The target is a thioesterase from a Flavobacteriaceae bacterium.

Target sequence: MVEFQNKTKLRVRYGETDQMGIVHHSEYINYLEIARIEYLRIRGMSYQELENQGYGLPVVSIDIDYKKPAKYDDELTLFTSLIETGRCKLLFETVIKNKEGDLVCRAKVTLVCVKLNLFKPTALPDFLLSLIQ

Starting antibody Fv, with heavy chain (HC) and light chain (LC) each numbered sequentially: VH: DVQLQESGPSLVKPSQTLSLTCSVTGDSVEYNIWSWIRKFPGNRLEYMGYVDYFGDAYYNPSLKSRISITRDTSKNQYYLDLNSVTTEDTATYYCANYVLTYWGQGTLVTVSA VL: DIVLTQSPATLSVTPGNSVSLSCRASQSVKQLLHWYQQKSHESPRLLIKFAAILASGIPSRFSGSGSGTDFTLSINSVETEDFGMYFCQQINSNPITFGGGTKLEIK

All structures and binding effects here are computed, and only experiments could confirm them.

Trial 1 combines HC Y98W, HC V99T, LC F50Y and LC I53Y, and is expected to be a far weaker binder than the start. Originally, HC V99 rests on target R43 and G44, LC F50 on M45, F127 and L131, and LC I53 on Q53, while HC Y98 only grazes F4 and I42. The variant cannot be placed reliably, so its contacts offer no explanation.

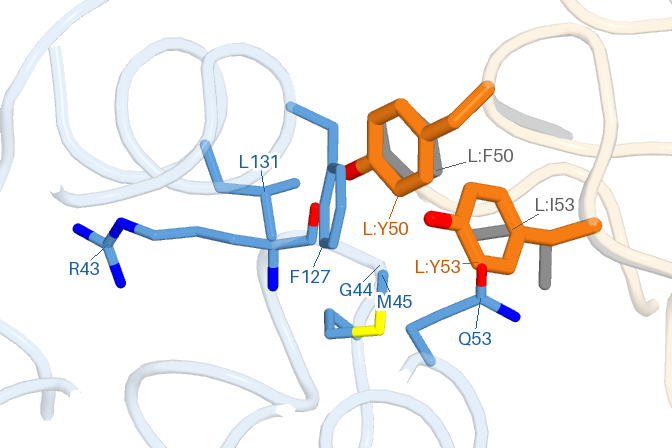
LC F50Y and I53Y are overlaid on the earlier pose near target M45, Q53 and F127, with old side chains gray, new ones orange and target residues blue. Dashes in these pictures mark polar contacts in a single prediction; the text follows the consensus of the predictions, so the two can differ.

Trial 2 makes HC Y53F, HC Y98F, LC F50Y and LC I91E, for a large predicted loss, again without a dependable pose. HC Y53, in CDR-H2, lies against target F4, N6 and K7 and hydrogen-bonds to N6, which a phenylalanine side chain cannot do. LC I91 has no lasting contact. LC F50Y recurs from trial 1, and its hydroxyl may suit the hydrophobic patch poorly, but neither trial isolates it.

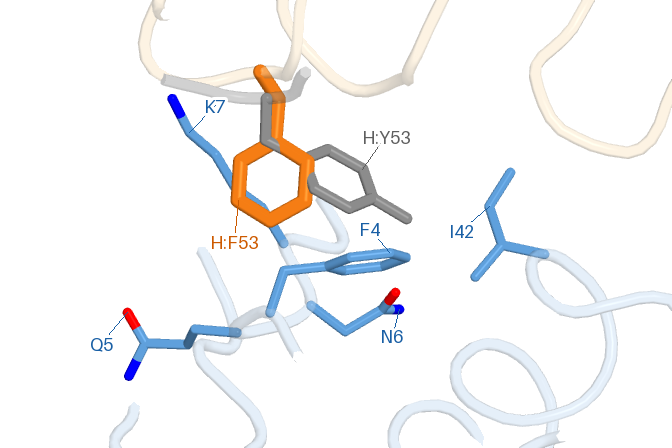
HC Y53F is overlaid on the earlier pose beside target F4, N6 and K7.

With HC N32R alone, trial 3 underperforms badly in silico. This CDR-H1 asparagine sits against target I42. No reliable pose emerges for arginine, which may be too long and too charged for that hydrophobic neighbor.

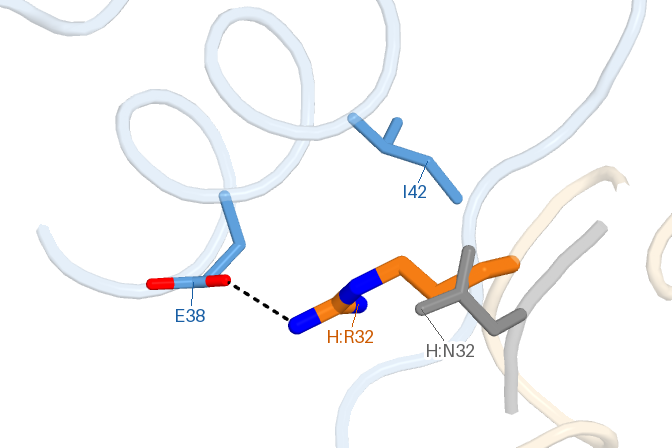
HC N32R is shown with target E38 and I42.

Trial 4 brings HC E30D, I33F, Y50W and F54N, and predicted affinity falls. HC D30 keeps the salt bridge to target K7, HC W50 brushes V2, and HC Y31 gains a hydrogen bond to K9. However, the packing of HC 33 on F4 and of HC 54 on Q5 fades to glancing contact, which may outweigh those additions.

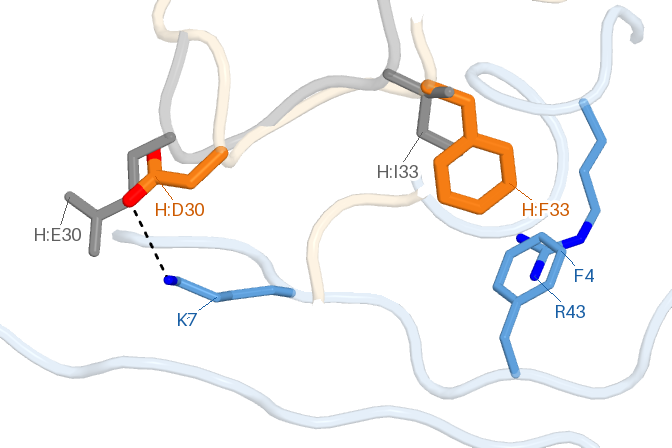
HC I33F and E30D appear with target F4, K7 and R43.

In trial 5, HC Y31W, HC I33N, LC F50N and LC I91G are computed to be strongly unfavorable. The starting HC Y31 leans on target K7 and K9. Asparagines replace the hydrophobic groups that meet F4 and the M45/F127/L131 patch, a plausible cost, though the variant's pose is too uncertain to check.

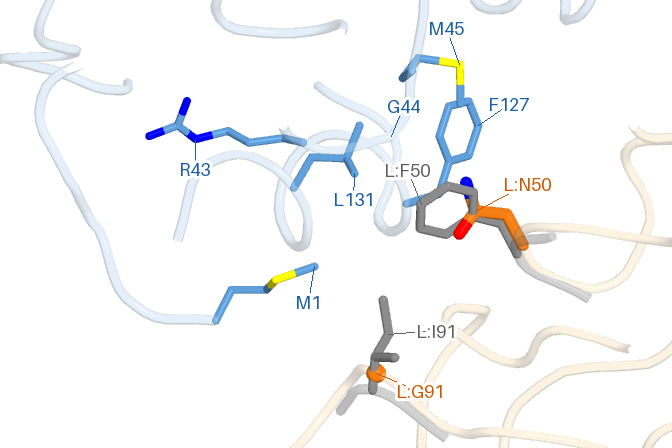
LC F50N and I91G are overlaid on the earlier pose near target M45, F127 and L131.

Trial 6, with HC Y53L, HC F54Q, LC Q31A and LC I96F, outperforms the start in silico and becomes the best design so far. HC L53 stays against target N6 and K7 but gives up the F4 contact and the N6 hydrogen bond. HC Q54 keeps the contact with Q5 and adds a hydrogen bond to its backbone, a natural role for an amide beside an exposed strand. LC 31 loses its faint touch on D126 and F127, and LC 96 has no steady partner before or after. Elsewhere, HC Y31 reaches T8 and HC I33 reaches I42, although HC R71 now lies near the like-charged K7. No single replacement can take the credit.

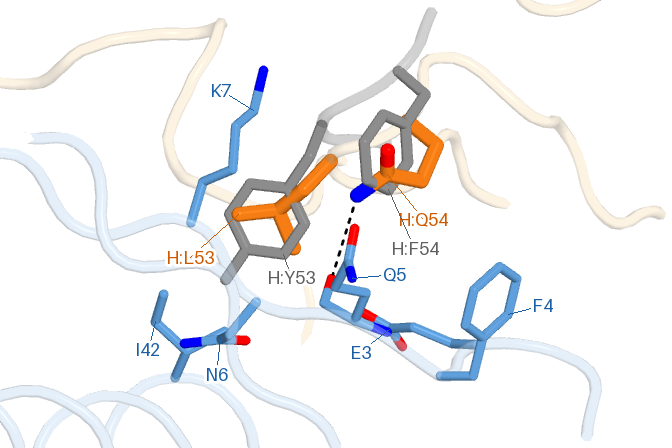
HC Y53L and F54Q are shown beside target Q5, N6 and K7.

Trial 7 introduces HC V99Y in CDR-H3 and gives a predicted loss. Tyrosine retains valine's contacts with target R43 and G44 and adds a hydrogen bond to the R43 backbone, so the contacts do not explain the result.

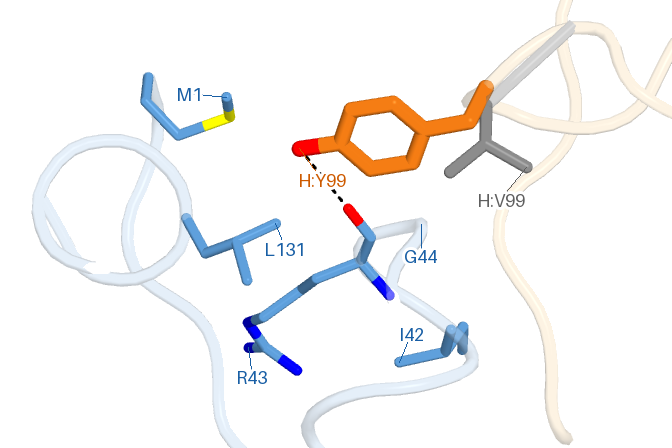
HC V99Y is shown with target I42, R43 and G44.

Trial 8 pairs HC Y31D with HC Y58K and is expected to be a weaker binder. The HC Y31 ring spans target K7, T8 and K9, whereas aspartate only skims I42. HC 58 has no steady contact in either form. The HC E30 salt bridge moves from K7 to K9, HC I33 leaves I42, and HC L53 leaves K7. These lysines seem to offer a packing surface that a short acid cannot use, despite its complementary charge.

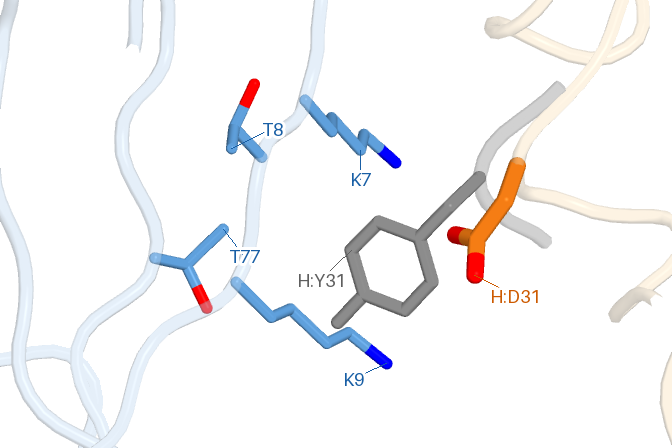
HC Y31D appears with target K7, T8 and K9.

For HC L53R, in trial 9, predicted affinity falls sharply. Arginine keeps leucine's contacts with target N6 and K7, hydrogen-bonds to N6 and reaches I42. HC Y31 also bonds to K9, and LC I53 meets F127. Yet HC Q54 loses its bond to Q5, HC Y31 leaves T8, and HC I33 leaves I42. A positive charge beside K7 probably repels it and unsettles the neighbors.

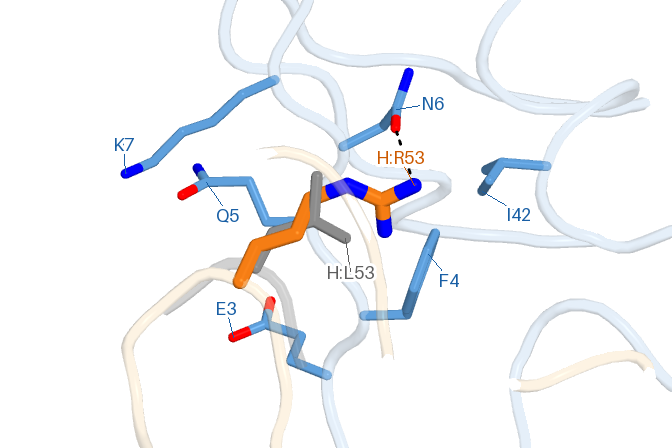
HC L53R is shown with target N6, K7 and I42.

Trial 10 tests HC Y98W on its own, and it is computed to be unfavorable. Tyrosine lightly touches target I42 and R43, while tryptophan presses on R43. HC I33 loses I42 and LC K30 loses D126, suggesting that the larger ring disturbs the fit elsewhere.

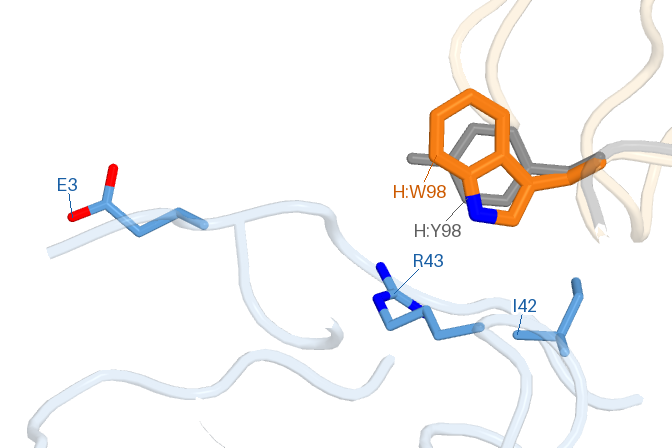
HC Y98W appears with target I42 and R43.

Trial 11, LC K30R in CDR-L1, yields a predicted gain and is carried forward. Like lysine, arginine lies against target D126, but it also hydrogen-bonds to Q133. Neighboring LC A31 now contacts D126 and bonds to it through its own backbone. The guanidinium keeps a positive charge by this acid while offering more hydrogen-bond donors, which may help seat the loop.

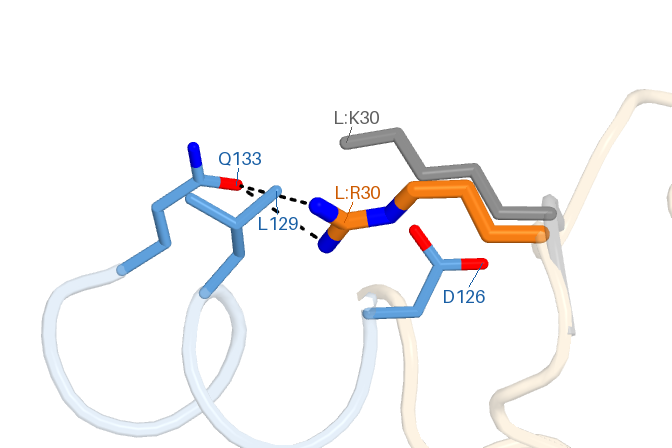
LC K30R is shown with target D126, L129 and Q133.

Trial 12 combines LC R30I and LC K49S and underperforms in silico. Isoleucine still meets target D126 but cannot bond to Q133. Serine at framework position 49 loses both the salt bridge to E49 and the hydrogen bond to the G44 backbone. The antibody settles differently: HC Q54 turns toward F4, LC L32 meets F127, and LC A31 loses its D126 bond. Either replacement could be responsible.

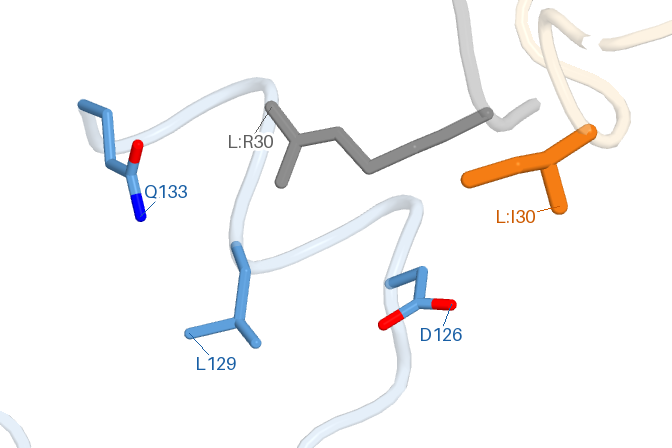
LC R30I appears with target D126, L129 and Q133.

With HC I33V and HC L53M in trial 13, predicted affinity rises, and both join the best design so far. HC 33 trades target I42 for F4. HC M53 keeps N6 and K7, takes over I42 and forms a hydrogen bond to K7 through its own backbone. HC Y98 also settles on F4. The smaller valine and the flexible, uncharged methionine may share the space better, though their effects are not separated.

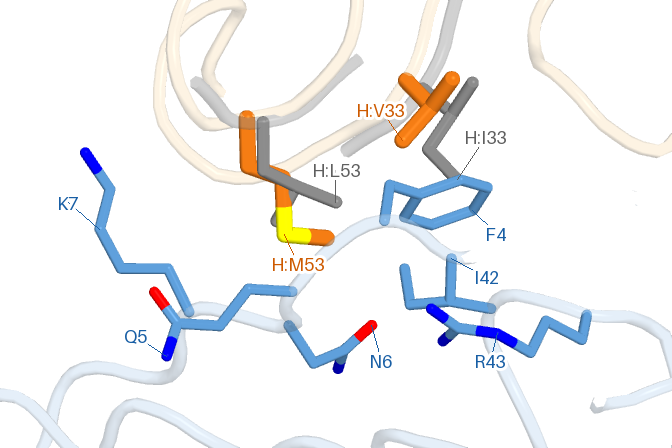
HC L53M and I33V are shown with target F4, N6, K7 and I42.

Trial 14 makes HC Y31S, HC N32G, HC M53F and LC N94L, and is expected to be a much weaker binder. Serine barely reaches target K7 and I42, abandoning tyrosine's broad contact with K7–K9. HC F53 adds F4 but lacks the backbone bond to K7, while HC 32 and LC 94 remain marginal. HC E30 gains a salt bridge to K9 and LC I53 meets F127, but HC V99 leaves G44 and the LC 30–31 hold on D126 loosens. The lost packing probably outweighs the gains.

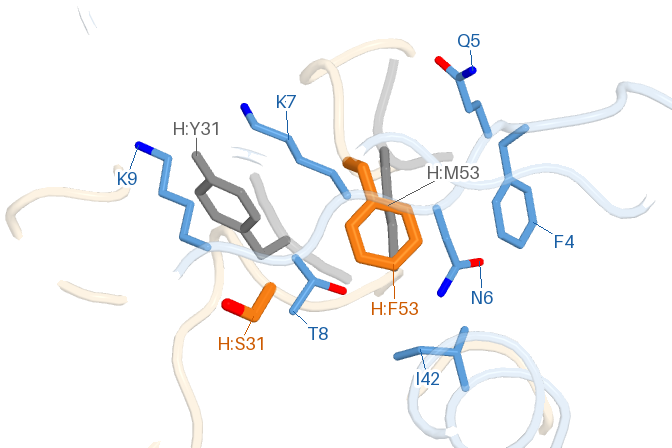
HC M53F and Y31S appear with target F4, K7, K9 and I42.

In trial 15, HC Y31N, HC Y58M, LC R30S and LC I53T bring a large predicted loss. HC N31 only grazes target I42, leaving K7–K9, and HC M58 loses the contact tyrosine now makes with V2. LC S30 scarcely reaches D126, and LC A31 lets go of it. LC T53 exchanges packing on M45 and Q53 for a hydrogen bond to Q53. Smaller side chains appear to thin the interface in several places at once.

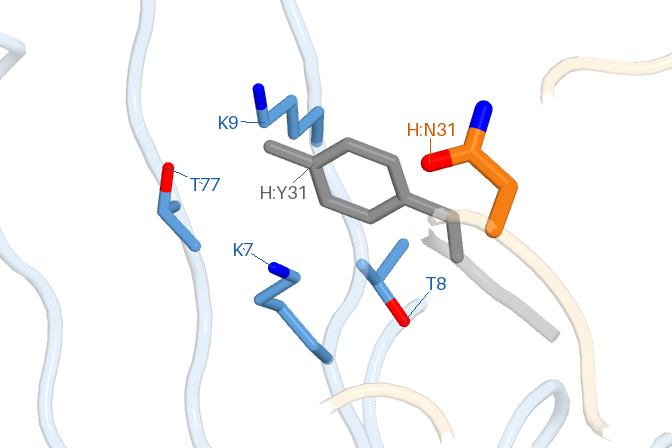
HC Y31N is shown with target K7, T8 and K9.

Trial 16, HC V99K, leaves predicted affinity about unchanged and is not kept. Lysine stays on target G44 and swaps valine's R43 contact for a hydrogen bond to the R41 backbone, apparently an even trade.

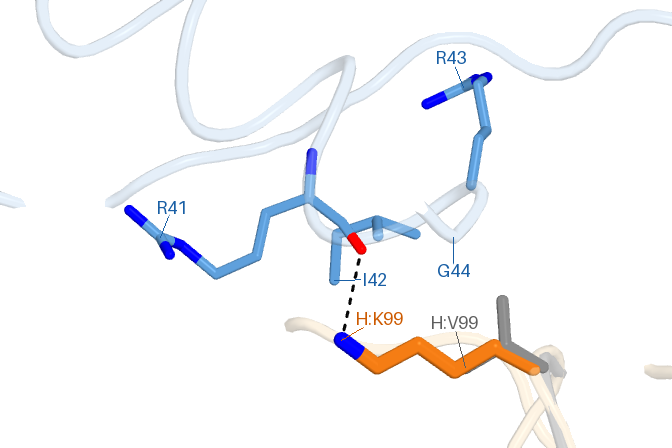
HC V99K appears with target R41, R43 and G44.

The best design overall comes from trial 13. It carries HC I33V, Y53M and F54Q with LC K30R, Q31A and I96F, has a confidently modelled interface, and is expected to be a far stronger binder than the start.

Final sequence: VH: DVQLQESGPSLVKPSQTLSLTCSVTGDSVEYNVWSWIRKFPGNRLEYMGYVDMQGDAYYNPSLKSRISITRDTSKNQYYLDLNSVTTEDTATYYCANYVLTYWGQGTLVTVSA VL: DIVLTQSPATLSVTPGNSVSLSCRASQSVRALLHWYQQKSHESPRLLIKFAAILASGIPSRFSGSGSGTDFTLSINSVETEDFGMYFCQQINSNPFTFGGGTKLEIK

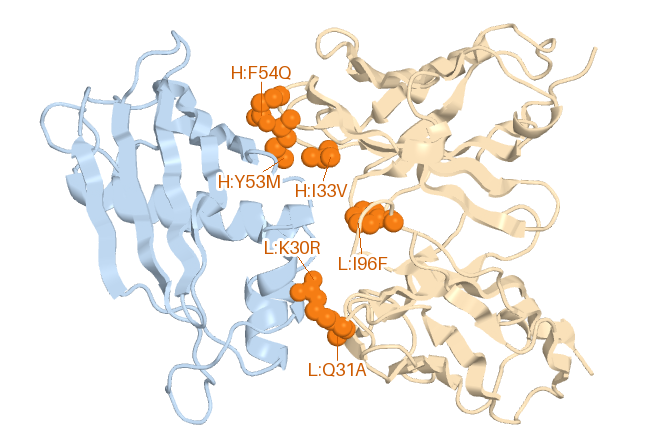
The final complex shows the target in pale blue and the binder in pale orange, with side chains that differ from the start as orange spheres.

Along the target's N-terminal stretch, the predictions favor broad packing with a few well-placed polar groups. HC Y31 covers K7–K9, HC E30 pairs with K7, HC Q54 bonds to the Q5 backbone, and a flexible, uncharged HC M53 spans N6, K7 and I42. Target F4 is surrounded by HC V33, Y50, D52 and Y98, with HC Y58 on V2 and LC F96 on M1. At R43 and G44, a compact HC V99 suffices, and lysine is tolerated.

On the light chain, the predictions favor hydrophobic F50 and I53 against target M45, F127 and Q53, L32 against D126 and S130, and the long, basic K49 reaching E49 and G44. Arginine at LC 30, beside D126, is the one gain isolated by a single replacement, although its Q133 bond does not persist in the final model.

The predictions disfavor arginine at HC 32 or 53, tryptophan at HC 98 and tyrosine at HC 99. Every variant that replaces HC Y31, LC F50 or LC K49 also fares worse, though always alongside other replacements. An added hydrogen bond is no guarantee of a predicted gain, especially when the surrounding packing is lost.